A binder for this site on a GTP cyclohydrolase from Rhodocyclales had to cover a largely helical surface of mixed chemistry, where aromatic and aliphatic side chains lay among charged and polar ones. The problem was to bury the greasy parts without crowding them or stranding a charge. All structures and outcomes described here came from computational prediction, and no binding was measured experimentally.

The target sequence: MRITENMLLFWRSHEIYCNWYPSGFVVDGQHFNCGEQWIMHAKASLFGDREIAAKILAEPHARRQKLLGRQVRGFDAAHWNACCEKLAFVGLLEKFRQNPALKAELLASGERLLAEASPDDRIWGIGLEEADPRALDSTQWQGENRLGKILMQVRTNLRASS

The starting design, a 71-residue minibinder: MTPEEQAKELLDAFAELLIAVELYLAILASPSEPESERGREFKEFILEYARKRAEEAIERIEEILRRRRRQ

Predicted structure:
């Protein structure tokens, strides 16, 4: 994790912002053990793949949950792209809302720009590693930073309700 | 509370409302429909979730505005 006055860069699974970070929360009466489990379950549910949705809920390991998400039948990339950020927001809101220590840490990030410094992910991350000088200048990012945007939306939402 | 802090509180509540509306519209206007009953129930759950978030945001905005008129 790299923290400046105006920015927080994250990428490791032991950091609270990562979707693989162990974090129990409930949505619609169903328990999830991390953000990845929710997102992959939402994907399977959106496309009506009941078998894969059930396998994801039964799978405790985030890497395997992600691999199961790749097996979702009836997947439509355009449909998923239109919904995925908003569906991720639901789970990430509940992750931080239902875990007070995580909520407190997210709110303590203040007004910093939150960014996933993943060199290989240009959609959910910035497409740059944490040590890259360009990572500190959002105009030079190589990715959309969808995860950072969602986390900042969650931070705003939780601050409004506090 | 300073005028700046009051304005921030209101802006945050409006941002909460906008996020809820965007969620609702994204799910409602999806180009594909789930073929299974469970998939339709999932979509309906998310739409109701978004509606409740929007209602909560509106109530918060109204409460903030009422407080400002009394001060």
């Amino acid at each position: 994790m790299r923290i400046t006055e105006n920015m927080l860069l994250f990428w490791r699974s032991h950091e609270i912002y990562c979707n693989w970070y162990p974090s129990g929360f409930v949505v619609d009466g169903q328990h999830f053990n991390c953000g990845e489990q929710w997102i992959m379950h939402a994907k399977a549910s959106l496309f009506g793949d009941r078998e894969i949705a059930a396998k994801i809920l039964a799978e405790p390991h985030a890497r395997r949950q992600k691999l199961l998400g790749r097996q979702v039948r009836g997947f439509d990339a355009a449909h998923w792209n239109a919904c995925c950020e908003k569906l991720a927001f639901v789970g990430l809101l509940e992750k931080f809302r239902q875990n007070p220590a995580l909520k407190a840490e997210l709110l303590a990030s203040g007004e910093r720009l939150l960014a996933e410094a993943s060199p290989d992910d240009r959609i959910w991350g910035i497409g740059l590693e944490e040590a890259d000088p360009r990572a500190l200048d959002s105009t030079q990012w190589q990715g959309e930073n969808r995860l950072g945007k969602i986390l900042m939306q969650v931070r705003t939402n939780l601050r409004a309700s506090s | 509370m300073t005028p700046e802090e009051q304005a921030k509180e209101l802006l945050d509540a409006f941002a909460e409302l906008l996020i809820a509306v965007e969620l609702y519209l994204a799910i409602l206007a999806s180009p594909s429909e789930p073929e299974s009953e469970r998939g339709r129930e999932f979509k309906e759950f998310i739409l109701e979730y978004a509606r409740k978030r929007a209602e909560e945001a509106i109530e918060r905005i109204e409460e903030i505005l009422r407080r400002r008129r009394r001060q």

The binder laid two helices, joined by a loop, across the site. Each mutant was made from the working design, the highest-ranking sequence up to that point, and compared with it. Substitutions always refer to the binder.

The first mutant, P31F, gave a predicted loss and was set aside. The binder's loop proline had rested against target H79, whereas the phenylalanine found no lasting partner. Binder R38 picked up a contact with target S45, but that did not compensate. The large ring probably could not occupy the spot that the compact proline had filled.

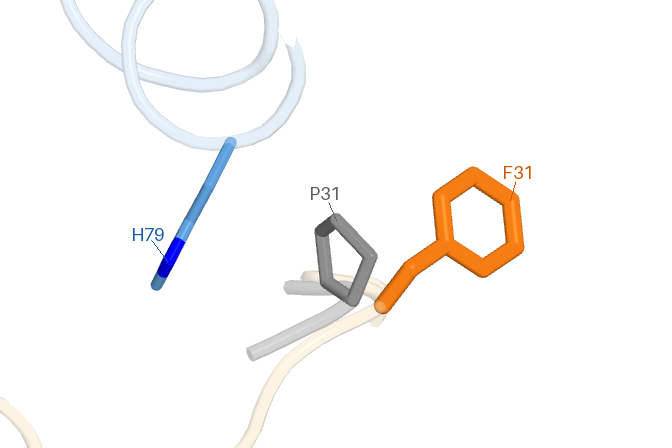
P31F beside target H79, with the old side chain in gray, the new one in orange and target residues in blue. Here and below, any dashes link polar atoms that lie close in one sampled model; the discussion ignores those that don't recur across predictions.

D12S, in the first helix, weakened the modelled interaction. The aspartate had formed a salt bridge with target R159 and lain against T156 and A160. Serine had no charge to offer the arginine and only grazed the other two. Binder K8 also lost its salt bridge to target E111, along with its unfavorable proximity to R159, so the substitution seemed to disturb a small charged network.

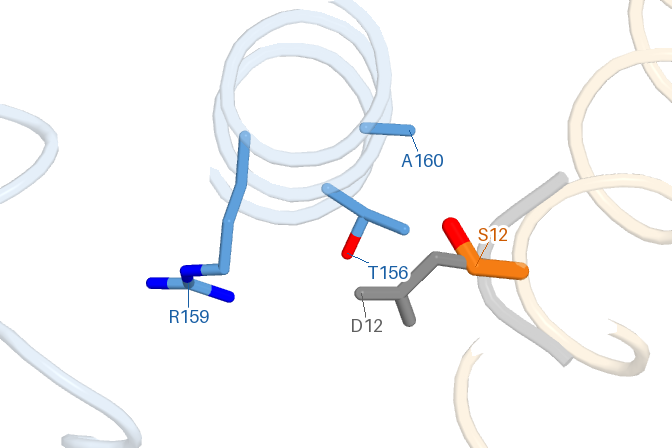
D12S with target T156, R159 and A160.

I19V produced a predicted gain and became the working design. Valine touched target F89 and Q153 just as isoleucine had, and the only other difference was that binder D12 lost contact with target A160. The contacts did not explain the gain, although a side chain shorter by one carbon may have let the helix sit more comfortably.

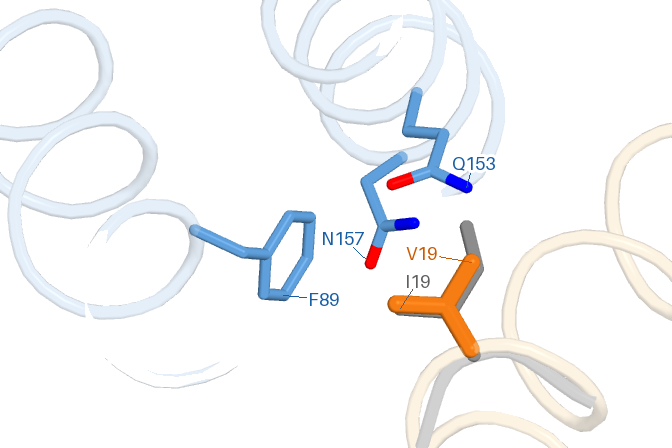
I19V with target F89, Q153 and N157.

I27A ranked lower and was dropped. Near the end of the first helix, the isoleucine had reached target C83 and L87, and alanine held on to neither. Across the binder, I46 also came away from target W38. Trimming the side chain to a methyl group likely left a gap in the hydrophobic packing shared by the two helices.

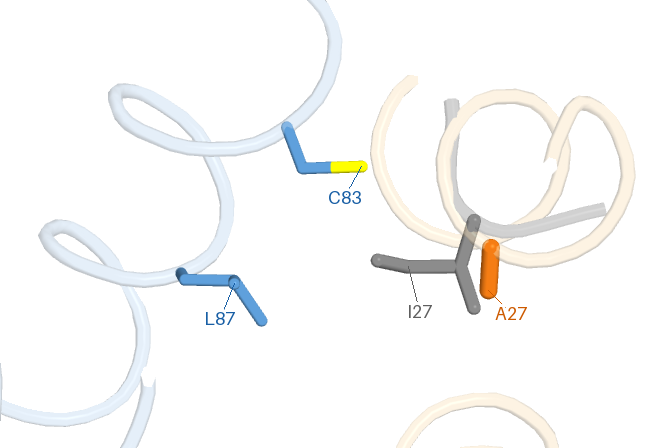
I27A with target C83 and L87.

With A26V, E37T and F45M together, the modelled interaction grew stronger, and all three were carried forward. Valine at 26 settled against target K86, which the alanine had only brushed. Position 37 remained at the fringe of target R50, and methionine at 45 kept the phenylalanine's contact with target D28 while giving up V27. The backbone of binder P31 also gained a hydrogen bond to target H79. Better coverage of the lysine's aliphatic stem was a plausible benefit, but no single substitution could be credited.

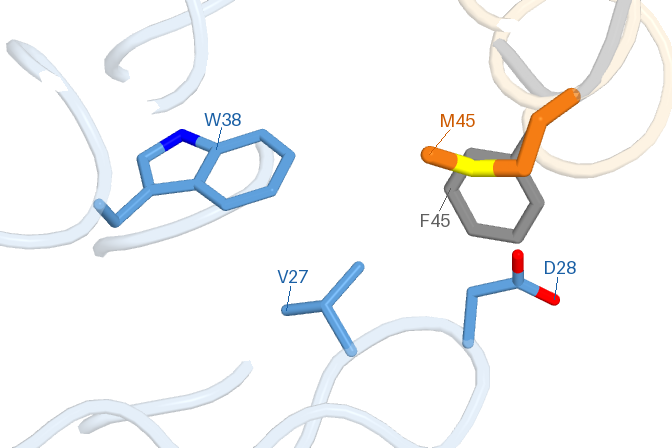
F45M with target V27, D28 and W38.

The combination of E16A, F42W and R60L left the ranking essentially unchanged and was not adopted. Binder F42 had sat among target W38, A42, S45, L46 and L87, and tryptophan retained all of these except W38. Alanine at 16 still touched target N157 but no longer A160. Leucine at 60 stayed against target A160 while losing the arginine's hydrogen bond to that backbone and its contact with S161. Binder V26 also left target K86, and the backbone hydrogen bond from P31 disappeared. The pocket apparently accepted a larger aromatic ring, though gains and losses could have cancelled.

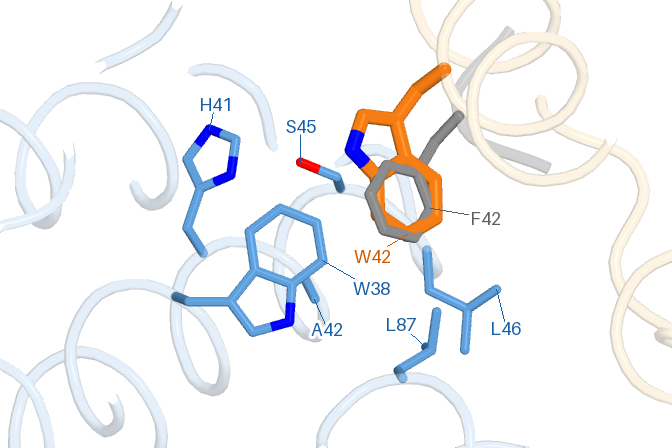
F42W among target W38, H41, A42, S45, L46 and L87.

F42V caused a large predicted loss. The binder could no longer be placed reliably on the target, so there were no new contacts to interpret. A small, branched valine presumably could not fill the space bounded by target W38, A42, L46 and L87, which suggested that the aromatic ring had served as an anchor.

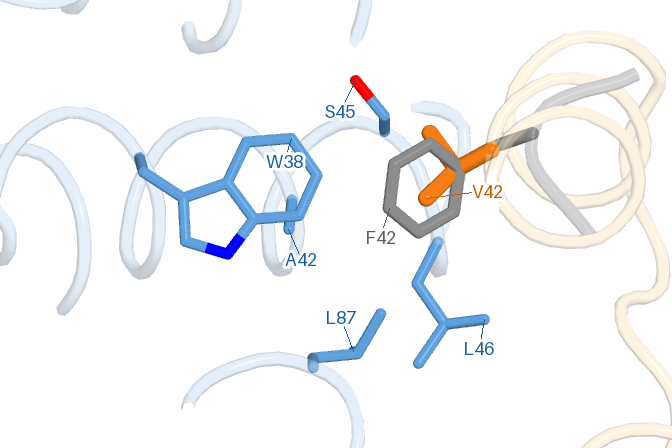
F42V with target W38, A42, S45, L46 and L87.

E33Q made no appreciable difference to the ranking, and the working design stayed as it was. The loop glutamate had leaned on target F47, while the glutamine made only a glancing contact with target H79. Neither the negative charge nor the contact with F47 appeared to contribute much.

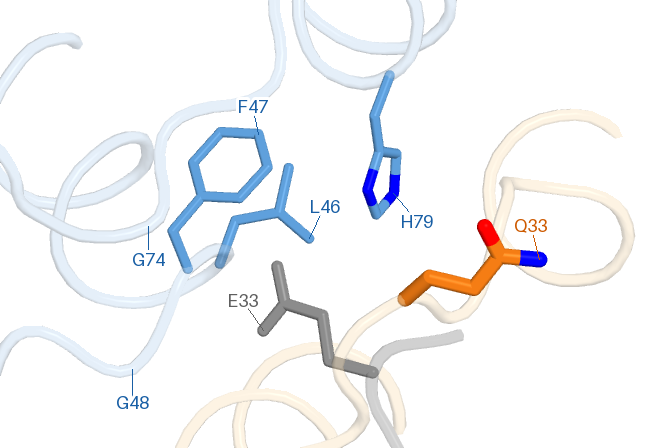
E33Q near target L46, F47, G48, G74 and H79.

E33K likewise ranked level and was not kept. The lysine gave up target F47 and formed no persistent contact in its place. With acidic, neutral and basic side chains all faring alike, this position seemed peripheral to the interface.

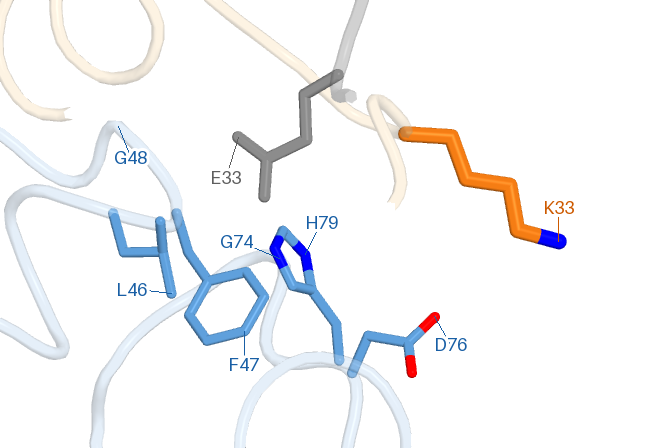
E33K near target L46, F47, G48, G74, D76 and H79.

S30Y, P31N and K43I together brought neither a predicted gain nor a loss, and were left behind. The serine had only skimmed target H79 and C83, whereas tyrosine lay against A82 and hydrogen-bonded to H79 through its backbone. Asparagine at 31 replaced the proline's packing and backbone hydrogen bond with its own hydrogen bond to H79. Isoleucine at 43 touched target L46 as the lysine had, and binder M45 reached target V27. The loop evidently had more than one way of engaging the histidine, which may be why proline could be replaced here.

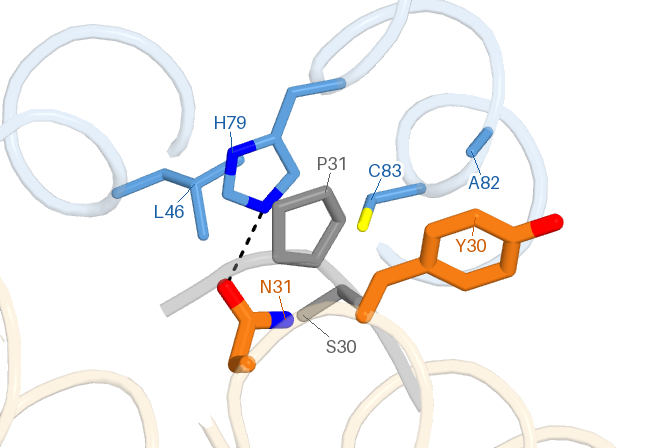
S30Y and P31N with target L46, H79, A82 and C83.

For I27V with R38E, the modelled interaction was about as strong as before, and neither was retained. Valine lost target C83 and was only marginally in reach of L87, while binder V26 slipped off target K86. The arginine at 38 had hydrogen-bonded to target H41 and S45 and lain against R50. Glutamate exchanged those hydrogen bonds for a salt bridge with R50. The better charge pairing may have offset the thinner packing, or both changes may simply have been minor.

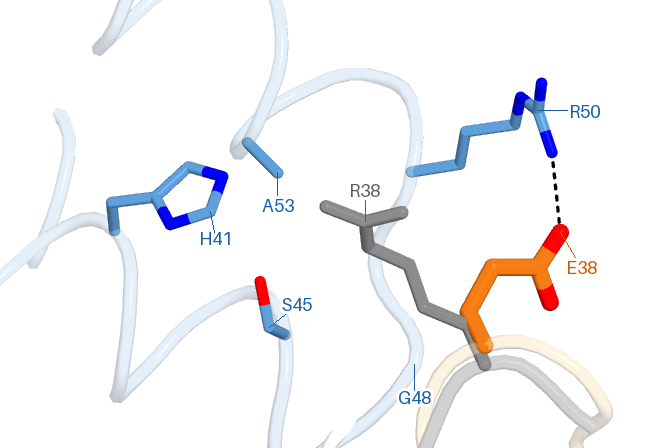
R38E with target H41, S45, G48, R50 and A53.

L23Y ranked far lower. The leucine had fitted against target K86 and V90, and with tyrosine the prediction yielded no trustworthy arrangement of the complex. A long, rigid ring on this face of the first helix was probably too bulky to let it lie against the target.

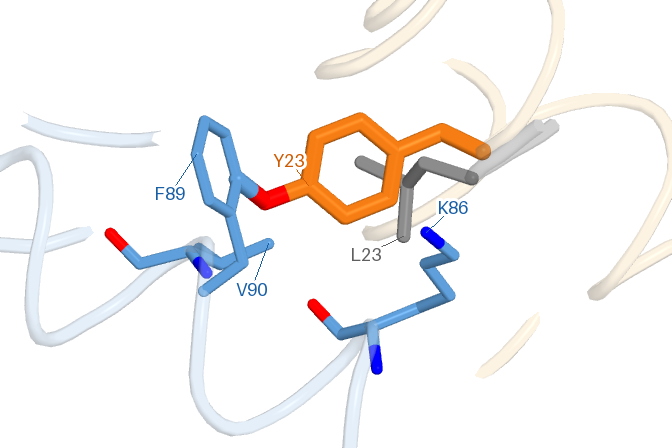
L23Y with target K86, F89 and V90.

R38Q on its own was neutral in the ranking and was not taken up. Glutamine stayed against target S45 and R50, trading the arginine's hydrogen bonds to H41 and S45 for one to the backbone of R50. This patch seemed to offer interchangeable polar partners, and removing a positive charge from beside the target's arginine brought no predicted benefit.

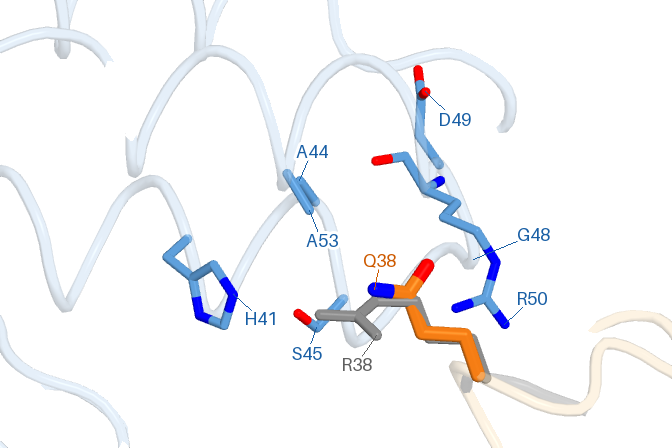
R38Q with target H41, A44, S45, G48, D49, R50 and A53.

D12T resulted in a predicted loss. Unlike serine, threonine preserved the packing against target T156 and A160, but it too lacked the salt bridge to R159. Elsewhere, binder V19 lost target Q153, M45 gained target V27, and K8 moved away from R159. Since both neutral replacements had weakened the modelled interaction, the carboxylate was the likeliest thing missing.

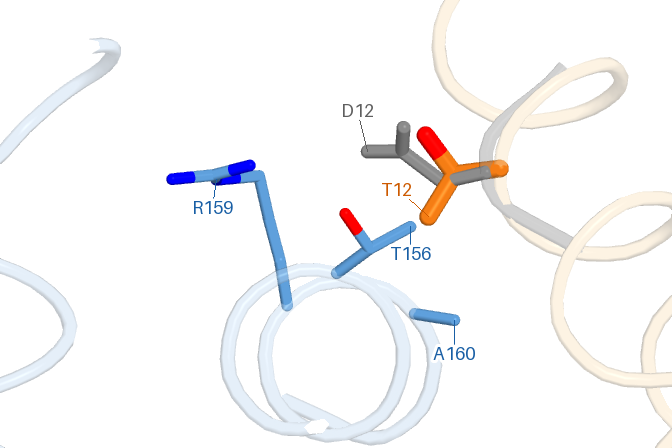
D12T with target T156, R159 and A160.

L23V with S36N ranked higher, and this mutant became the working design. Valine kept the contact with target K86 but no longer reached V90. In the loop, the serine had been at the very edge of target F47 and G48, while asparagine made a hydrogen bond to the backbone of target L46. Binder M45 also picked up target V27. The new hydrogen bond and a less crowded fit at 23 were both reasonable explanations, and the paired change could not separate them.

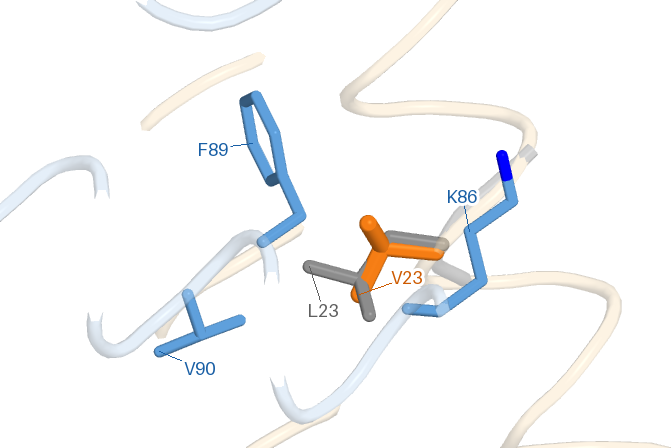
L23V with target K86, F89 and V90.

I27L with F42L made the modelled interaction much weaker. The original residues had shared target L87, with I27 also covering C83 and F42 extending to W38, A42, S45 and L46. The mutant had no dependable docked structure. Losing the aromatic ring was a natural suspect after F42V, but this mutant alone could not assign the blame.

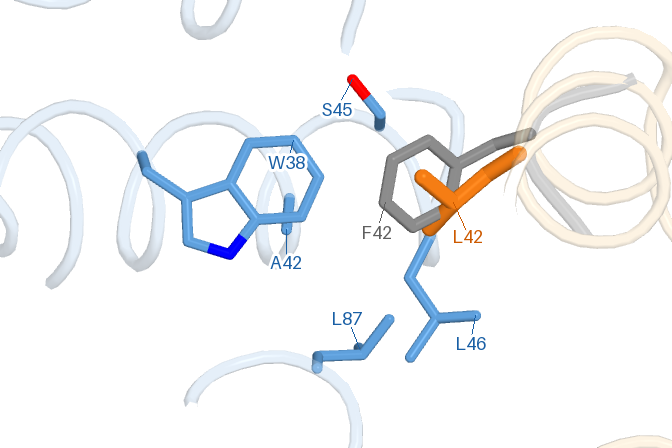
F42L with target W38, A42, S45, L46 and L87.

K8N, P31T and I46A together led to a large predicted loss. Asparagine at 8 lost the salt bridge to target E111 and made no regular contact, and threonine at 31 scarcely met target H79. Alanine at 46 gave up target W38 and retained only a trace of contact with L87. The disruption spread, as binder I27 left target C83, M45 left V27, and N36 lost its hydrogen bond to L46, although R38 gained one to H41. A cavity beside the tryptophan was a plausible cause, but three separate regions had been altered at once.

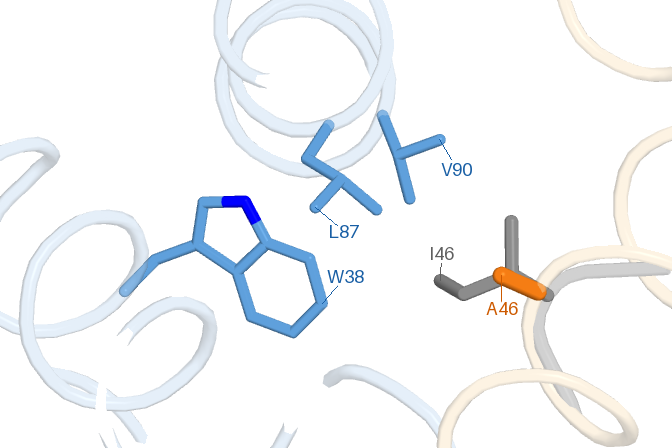
I46A with target W38, L87 and V90.

I27L alone ranked about even with the working design, which was retained. Leucine kept target L87 but not C83, and binder S30 lost its contact with target H79. A different aliphatic side chain of the same size was therefore tolerated. By inference, the earlier large loss with I27L and F42L arose from F42L, either alone or in combination with its partner.

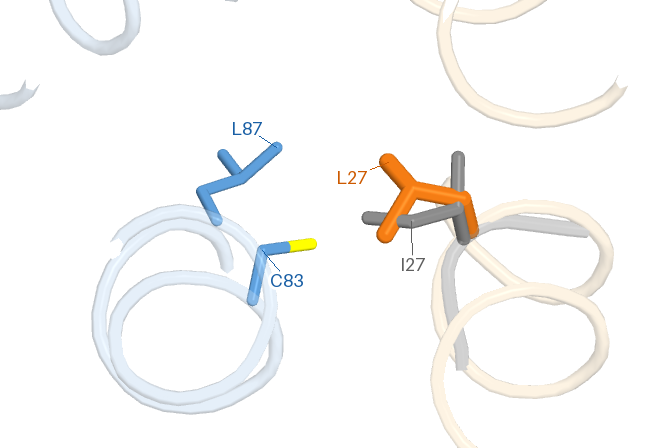
I27L with target C83 and L87.

The best design overall was the one reached with L23V and S36N, which also carried I19V, A26V, E37T and F45M. It ranked far higher than the starting design, and its interface was predicted with confidence.

Its sequence: MTPEEQAKELLDAFAELLVAVEVYLVILASPSEPENTRGREFKEMILEYARKRAEEAIERIEEILRRRRRQ

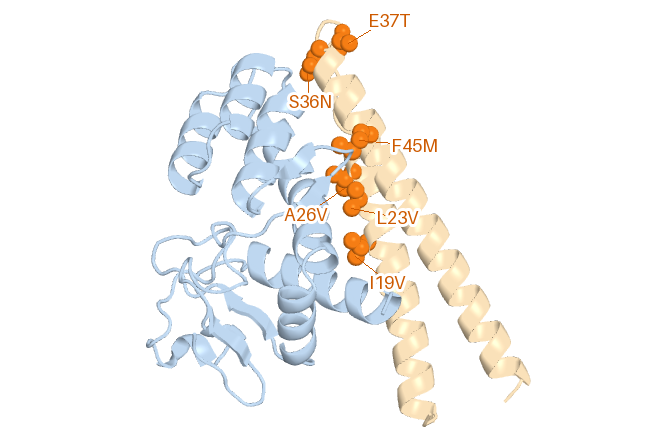
The final complex, with the target in pale blue, the binder in pale orange and the side chains that differ from the start as orange spheres.

Taken together, the predictions favored a well-filled hydrophobic center around target W38, L46 and L87. Binder position 42 called for an aromatic ring, with phenylalanine retained and tryptophan tolerated in a combined mutant. Position 27 needed an aliphatic side chain larger than alanine, and isoleucine at 46 looked worth keeping, though it was never changed alone. Along target K86 and F89, the favored design had compact valines at binder positions 19, 23 and 26, of which only the first was shown to give a predicted gain by itself.

Around that center, the predictions favored aspartate at binder position 12 opposite target R159, and a loop that stayed in touch with target H79. The final design also used binder N36 to reach the backbone of target L46, and paired binder K8, E22 and Y49 with target E111, K86 and E94, respectively, although the separate contributions of these contacts were not established. Binder positions 33 and 38 accepted varied polar side chains. The changes to avoid were a smaller aliphatic residue at 42, alanine at 27, a bulky ring at 23 or 31, and loss of the negative charge at 12.